# Editing a nanobody against a Sel1 repeat protein

The target is a Sel1 repeat family protein from an Alphaproteobacteria bacterium, possibly a single domain of it.

Target sequence: MGDVASARLFYERAAEAGDGQAALRLGETYDPNFLERAKLRAIKGDPKTAASWYWRAKELGVAEADILLKGVTK

Starting nanobody, numbered sequentially along the chain: QVQLVESGGGLVQPRGSLRLSCAASGFYIEFFKMSWYRQAPGKEREMVSTIDRSGGSTNYSDSVKGRFTISRDNAKNTVYLHMNSLKPEDTAVYYCNAGKSDRFPWGQGTQVTVSS

A model of the two together, with the target as the first chain:
């Protein structure tokens, strides 16, 4: 697995093409809760970007995004 | 929490104008098409206007076409509805929404009342 920046670019292309799982994964790379659990403390998250991608994943049919969305919007 | 807050409604004379605002928090509107809806007493909520993510493509219901203009300011995380030539039949509570409306939380809306 390359660095987070490379992962974000890959997932962004897929998400913009309608891949709901890619939108979910992209949201995770911005999610402070996920970054902490993955021990990626050098990577800066952004809860609003994460929430935005999780909502996109919901629209694309990924129901799991609801749980993740609640975790970043407190 | 993700939230949309509508404002700018009020009581206005026929042929008057109003500008409605929709402020988003907890997420970025640049990720979504945005829409305005309205609900008059005793009627179903109906779509009024939509605007794509960039603002380059807009749509309007036949009842408001030519009188209302939707716009967005992604940097301010805000969507607008400029309403001109208002008629009594435009009286309703106006709501904005993001993306597919069946899943996004509705705000309280803003009341527009056009006197007869």
């Amino acid at each position: 697995m390359g660095d987070v920046a490379s992962a974000r670019l890959f997932y962004e292309r897929a998400a913009e093409a309608g891949d709901g799982q890619a939108a979910l994964r992209l949201g995770e790379t911005y999610d402070p809760n996920f970054l902490e659990r993955a021990k990626l403390r050098a990577i800066k998250g952004d809860p609003k970007t994460a929430a935005s991608w999780y909502w996109r994943a919901k629209e694309l049919g990924v129901a799991e995004a609801d749980i993740l969305l609640k975790g970043v919007t407190k | 929490q993700v939230q949309l807050v509508e404002s700018g409604g009020g009581l206005v004379q026929p042929r008057g104008s109003l500008r409605l605002s929709c402020a988003a928090s907890g997420f970025y509107i640049e990720f979504f098409k945005m829409s305005w809806y309205r609900q008059a007493p005793g009627k179903e909520r109906e779509m009024v206007s939509t605007i794509d993510r960039s603002g380059g493509s807009t749509n309007y219901s036949d009842s408001v076409k030519g009188r209302f203009t939707i716009s967005r300011d992604n940097a301010k995380n805000t969507v607008y509805l400029h309403m001109n030539s208002l008629k009594p039949e435009d009286t309703a509570v106006y709501y904005c929404n993001a993306g597919k409306s069946d899943r996004f939380p509705w705000g309280q809306g803003t009341q527009v009342t056009v006197s007869s």

Every structure and binding outcome described here is a computational prediction, not a measurement.

## 1. R53K and R103S

The binder's Arg53, in CDR2, forms a salt bridge with target Glu16 but lies near the like-charged target Arg56. Its Arg103, in CDR3, grazes target Trp55 and Lys58. The R53K/R103S variant is predicted to engage the target more strongly than the starting design, and both edits are carried forward.

Lys53 keeps both the salt bridge and the unfavorable neighbor. Ser103 brushes target Trp55 and Glu59, while binder Phe32 loses its packing on Glu59. Removing a positive charge near target Lys58 may help, but neither edit can be credited alone.

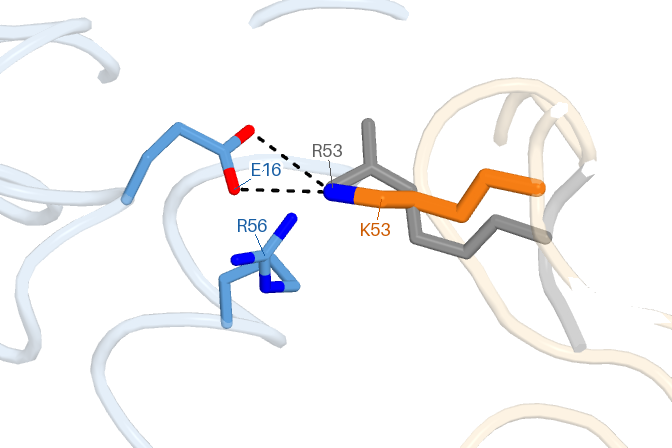
R53K near target Glu16 and Arg56, with the old side chain in gray, the new one in orange and target residues in blue. Here and below, any dashes link polar atoms that lie close in one sampled model; some don't hold up in repeat predictions, and the text doesn't count them.

## 2. G26Q and F27Y

In the binder's CDR1, Gly26 lightly contacts target Lys48, Ala51 and Thr73, and Phe27 rests against target Ser52. The computed verdict on G26Q with F27Y is detrimental, and neither is kept.

Gln26 packs on target Thr73 and hydrogen-bonds to the backbone of Lys74, and Tyr27 lies against target Ser52 and Trp55. However, binder Val2 loses its packing on Trp55, and binder Phe31 its backbone hydrogen bond to target Arg56. The added bulk may displace contacts worth more than those it creates.

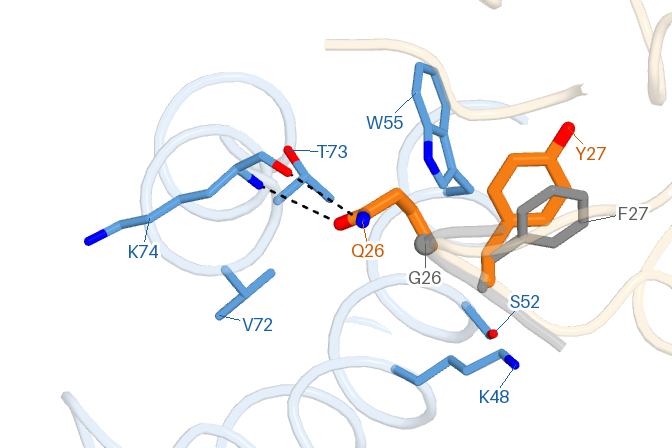
G26Q and F27Y with target Lys48, Ser52, Trp55, Val72, Thr73 and Lys74.

## 3. Y28S and K100A

Tyr28, in the binder's CDR1, packs on target Lys48 and Thr49, and its backbone hydrogen-bonds to target Ser52. Lys100, in CDR3, bonds to target Glu59 through its own backbone and also to that residue's backbone. Engineered into the best design so far, Y28S and K100A are predicted to loosen binding greatly, and both are dropped.

The variant has no reliable bound structure. Shortening both side chains probably removes support at two separate points along the target's helical surface.

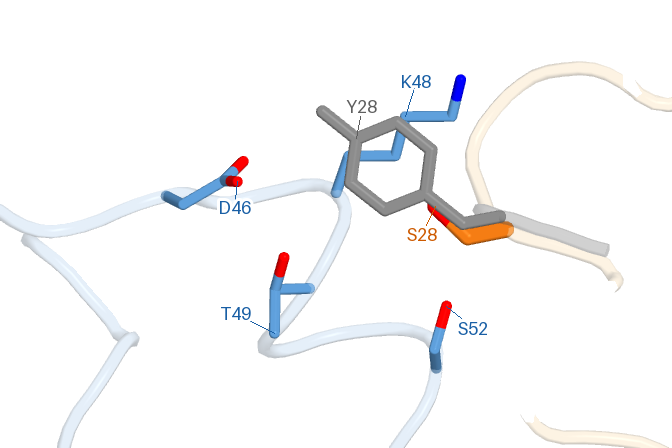
Y28S with target Asp46, Lys48, Thr49 and Ser52.

## 4. F27R and G99R

Binder Phe27 sits against target Ser52, while Gly99, in CDR3, only skims target Glu59. In the predictions, the F27R/G99R pair falls far short of the best design so far and is discarded.

The binder cannot be placed with confidence. Two long cationic side chains may be hard to accommodate on a face that already carries target Lys48 and Arg56, especially where glycine took up so little room.

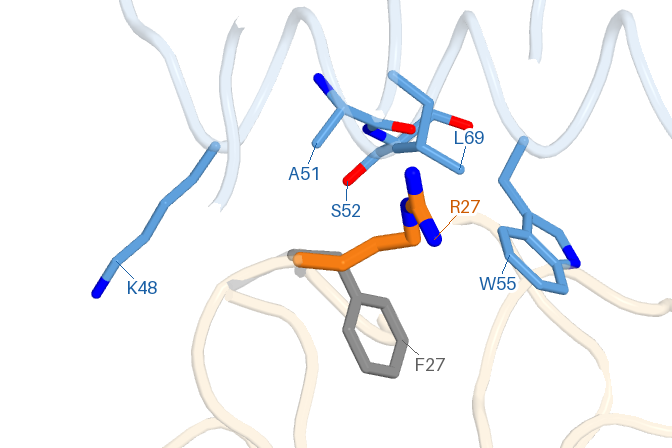
F27R, laid onto the earlier design's pose, with target Lys48, Ala51, Ser52, Trp55 and Leu69.

## 5. P105S

Pro105, in the binder's CDR3, packs against target Trp55. The predicted binding outlook for P105S is neutral, so proline stays.

Ser105 makes no lasting target contact. Binder Phe27 and Ala98 now pack on Trp55, and binder Phe32 exchanges target Ser52 for Glu59, while binder Phe31 loses its backbone bond to target Arg56. These gains and losses appear to cancel, suggesting that other residues can cover the tryptophan in the proline's place.

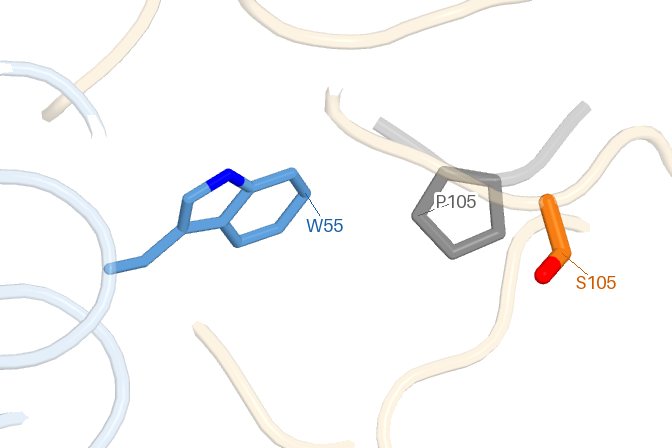
P105S beside target Trp55.

## 6. Y28S and F32K

Binder Tyr28 lies across target Lys48 and Thr49, and Phe32, also in CDR1, packs on target Ser52, Trp55 and Arg56. Following Y28S and F32K, predicted binding is sharply reduced, and the pair is rejected.

No dependable binding mode emerges. Two aromatic packing surfaces disappear together, and a lysine at position 32 would probably bring positive charge close to target Arg56. Either edit could account for the loss.

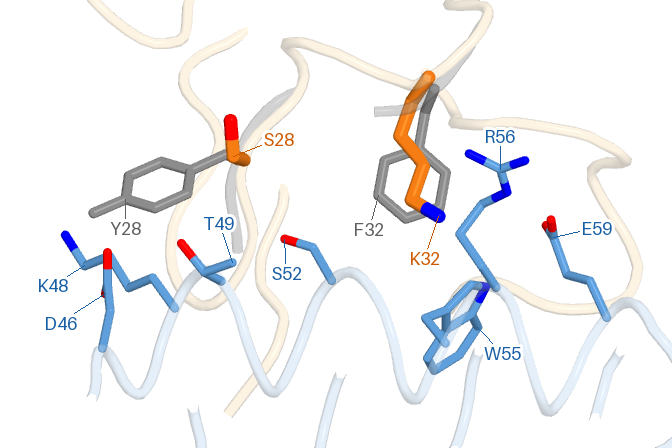
Y28S and F32K, laid onto the earlier design's pose, with target Asp46, Lys48, Thr49, Ser52, Trp55, Arg56 and Glu59.

## 7. E30R

Glu30, in the binder's CDR1, has no consistent contact with the target. The E30R variant is predicted to bind more strongly than the best design so far and takes its place.

Arg30 only grazes target Thr49, which hardly explains the gain. Reversing the charge might suit nearby acidic residues such as target Asp46, although no salt bridge appears.

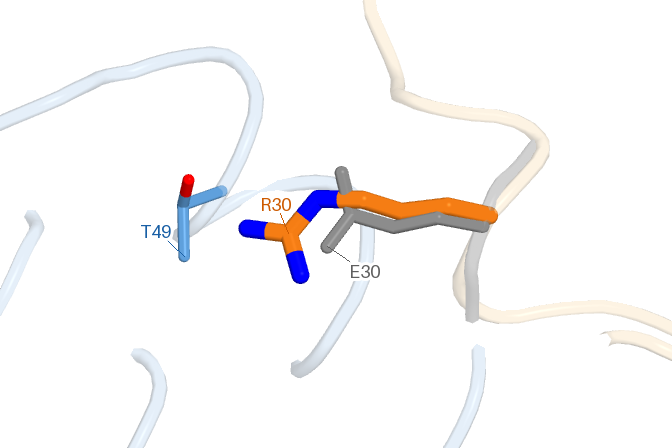
E30R beside target Thr49.

## 8. Y28H and F31S

In the best design so far, Tyr28 hydrogen-bonds to target Asp46 in addition to its contacts with Lys48, Thr49 and Ser52. Binder Phe31, in CDR1, packs on target Thr49, Ser52 and Trp53, and its backbone bonds to Arg56. Y28H with F31S is computed to be strongly detrimental and is not retained.

The position of the binder becomes uncertain. Histidine is shorter than tyrosine and may fail to reach Asp46, while serine offers little of the surface that phenylalanine laid against Trp53.

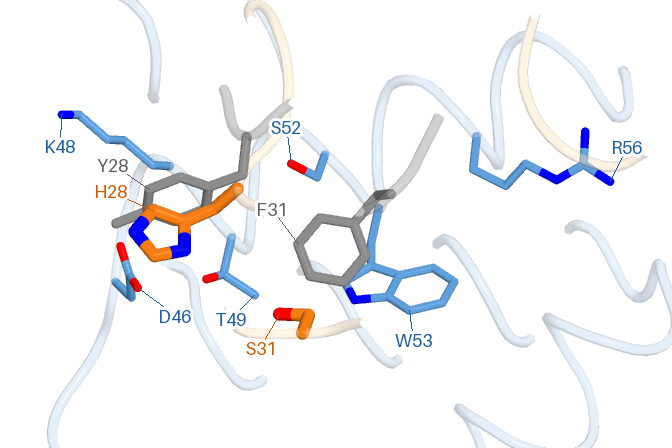
Y28H and F31S with target Asp46, Lys48, Thr49, Ser52, Trp53 and Arg56.

## 9. Y28H and F32L

Binder Tyr28 spans target Asp46, Lys48 and Thr49, and binder Phe32 covers target Ser52, Trp55 and Arg56. Introduced together, Y28H and F32L are expected to weaken binding severely, so both are set aside.

Again no trustworthy complex is obtained. Leucine preserves hydrophobicity but not a flat ring, which may matter against tryptophan and arginine. Because Tyr28 changes too, this does not establish that position 32 must be aromatic.

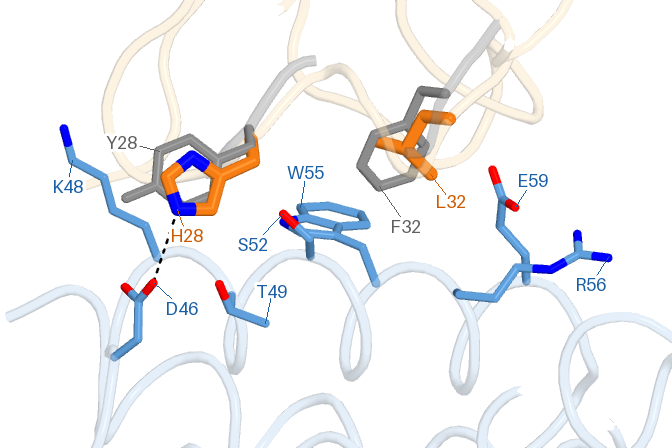
Y28H and F32L with target Asp46, Lys48, Thr49, Ser52, Trp55, Arg56 and Glu59.

## 10. K100Y

Binder Lys100 packs on target Glu59 and makes two hydrogen bonds with it, one from each residue's backbone. K100Y is predicted to underperform the best design so far, and lysine remains.

Tyr100 retains only the bond made by its own backbone, and binder Gln1, in the framework, loses its backbone-to-backbone bond with target Thr73. A flexible, positively charged side chain probably suits this acidic spot better than a rigid ring.

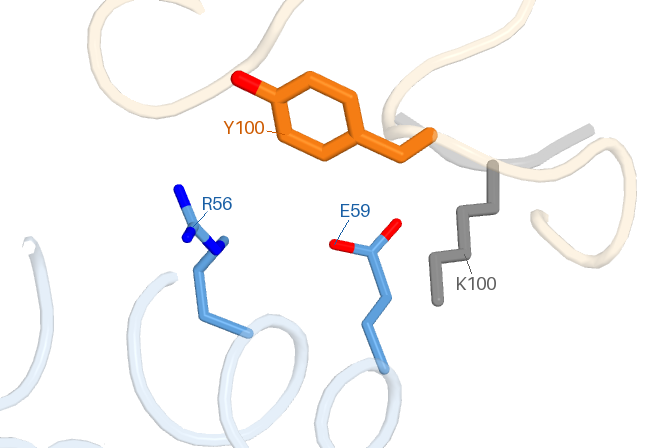
K100Y with target Arg56 and Glu59.

## 11. K53Y

Binder Lys53 pairs with target Glu16 while sitting close to target Arg56. The modelled outlook for K53Y is negative, and the edit is not adopted.

Tyr53 finds no stable partner on the target. The repulsion from Arg56 is gone, but so is the salt bridge that both arginine and lysine made, which suggests that the attraction outweighs the repulsion.

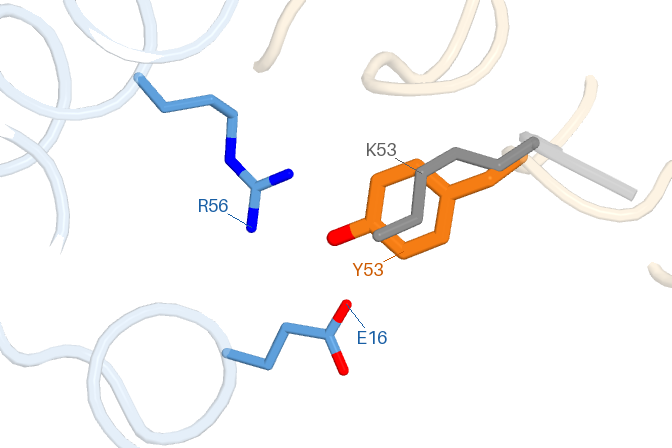
K53Y with target Glu16 and Arg56.

## 12. K100H and F104M

In the binder's CDR3, Lys100 engages target Glu59 and Phe104 packs on target Trp55. After K100H and F104M, computed binding drops steeply, and neither edit goes forward.

His100 still packs on Glu59 and bonds to it through its own backbone, but the bond to the glutamate's backbone is lost. Met104 still touches Trp55. These modest changes do not fully explain so large a drop, though methionine may be a poor substitute for ring-on-ring packing.

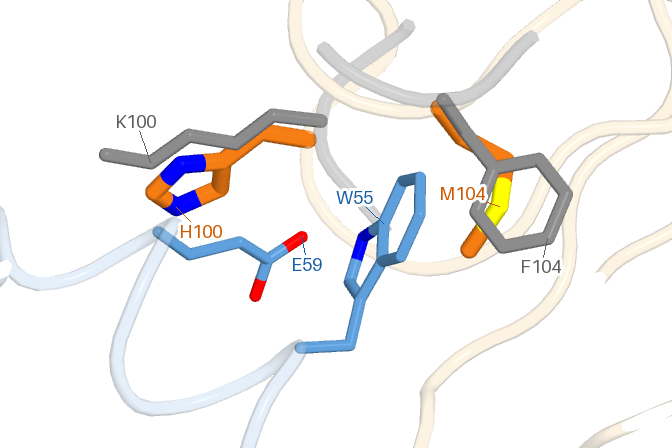
K100H and F104M with target Trp55 and Glu59.

## 13. F104I

Here the only edit is at binder Phe104, whose ring lies against target Trp55. The F104I variant is predicted to engage the target far less strongly than the best design so far, so phenylalanine is kept.

Ile104 also packs on Trp55, and binder Val2 gains contact with target Thr73. Contact alone is therefore not enough: the broad face of tryptophan probably favors another aromatic ring over a branched aliphatic side chain.

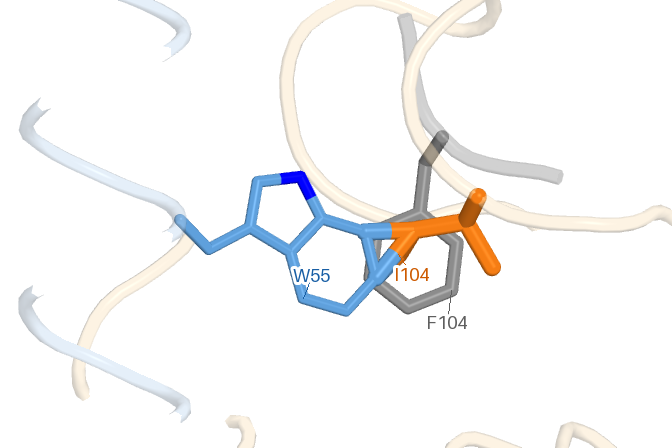
F104I beside target Trp55.

## 14. Y28E and R30V

Binder Tyr28 bonds to target Asp46 and Ser52 and packs on Lys48 and Thr49, which binder Arg30 also brushes. The computed effect of Y28E with R30V is highly detrimental, and both are discarded.

The variant settles into no convincing pose. Glutamate could in principle pair with target Lys48, but it sacrifices the ring and would put negative charge near Asp46. Valine also removes the arginine favored in trial 7.

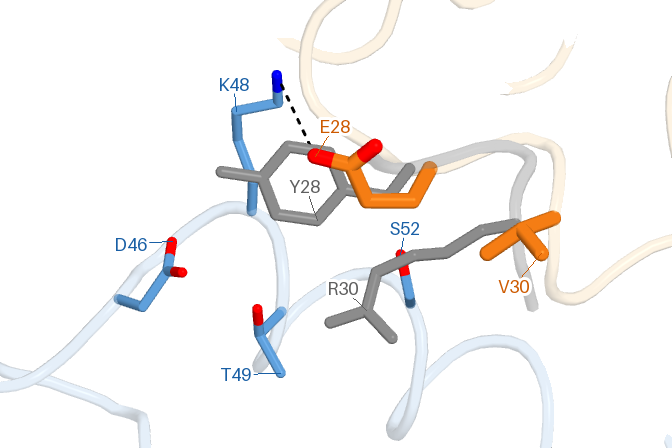
Y28E and R30V with target Asp46, Lys48, Thr49 and Ser52.

## 15. F31Y and F104M

Binder Phe31 rests on target Thr49, Ser52 and Trp53, with a backbone bond to Arg56, and binder Phe104 rests on target Trp55. Built into the best design so far, F31Y and F104M are predicted to loosen binding and are not carried forward.

Tyr31 and Met104 reproduce the contacts of the residues they replace. Given trials 12 and 13, losing the ring at position 104 is the likelier cause, but the added hydroxyl at position 31 is not tested alone.

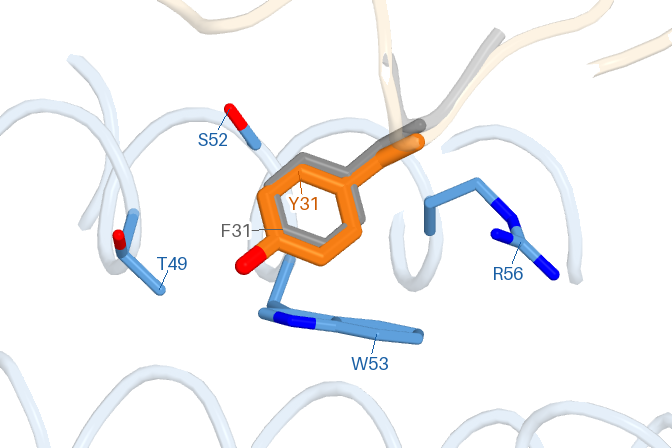
F31Y with target Thr49, Ser52, Trp53 and Arg56.

## 16. F27L

In the best design so far, Phe27 makes only glancing contact with target Lys48 and Ser52. F27L is predicted to outperform that design and is adopted.

Leu27 packs on target Ala51, Ser52 and Trp55, and binder Ser103 gains hydrogen bonds to target Trp55 and Glu59. A smaller nonpolar side chain seems to fit this part of the helix more closely, consistent with the poorer predictions for the pairs containing tyrosine or arginine here.

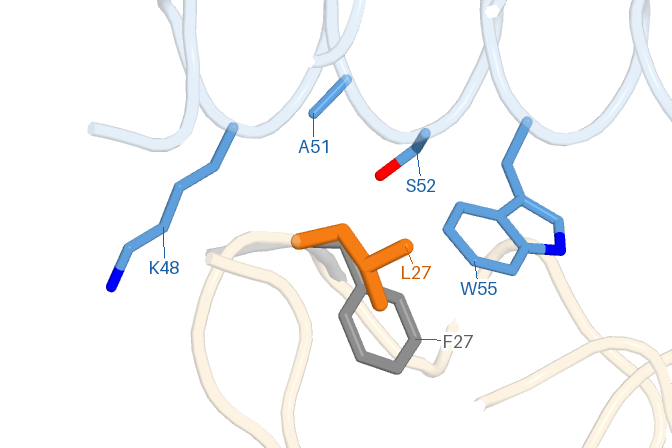
F27L with target Lys48, Ala51, Ser52 and Trp55.

## What the target wants from a binder

The best design overall carries F27L, E30R, R53K and R103S. Its interface is modelled with confidence, and it is predicted to bind far better than the starting nanobody.

Final sequence: QVQLVESGGGLVQPRGSLRLSCAASGLYIRFFKMSWYRQAPGKEREMVSTIDKSGGSTNYSDSVKGRFTISRDNAKNTVYLHMNSLKPEDTAVYYCNAGKSDSFPWGQGTQVTVSS

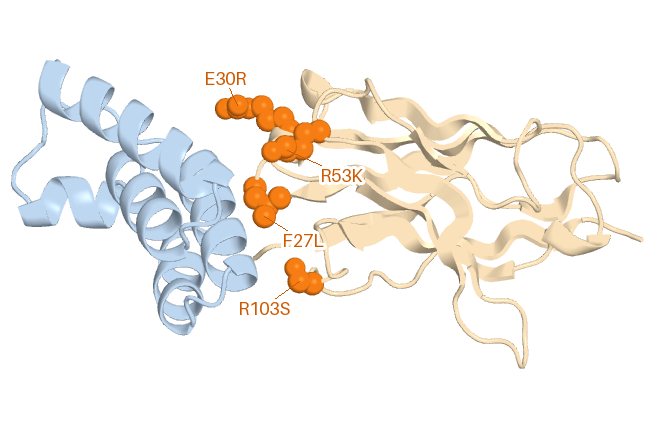
The final complex, with the target in pale blue, the binder in pale orange and side chains that differ from the start as orange spheres.

The predictions favor a binder that covers the helical face from target Lys48 to Glu59. Target Trp55 is central, contacted by binder Val2, Leu27, Phe32, Ser103, Phe104 and Pro105. Here the models prefer an aromatic ring at position 104 and a compact hydrophobic residue at 27, while position 105 tolerates serine.

In CDR1, the predictions favor keeping Tyr28 against target Asp46, Lys48 and Thr49, Phe31 against Trp53, and Phe32 against Trp55 and Arg56. Every variant that replaces Tyr28 fares far worse, although each also carries a second edit.

Around this core, the models favor a positive charge at binder position 53 for target Glu16, arginine over glutamate at 30, and serine at 103, which bonds to target Trp55 and Glu59. Lysine is preferred at 100, although its contacts with Glu59 are not evident in the final model. The changes to avoid, on these predictions, are stripping the rings from positions 28, 31, 32 and 104, putting tyrosine at 53 or 100, and adding bulk at 27 together with 26 or 99.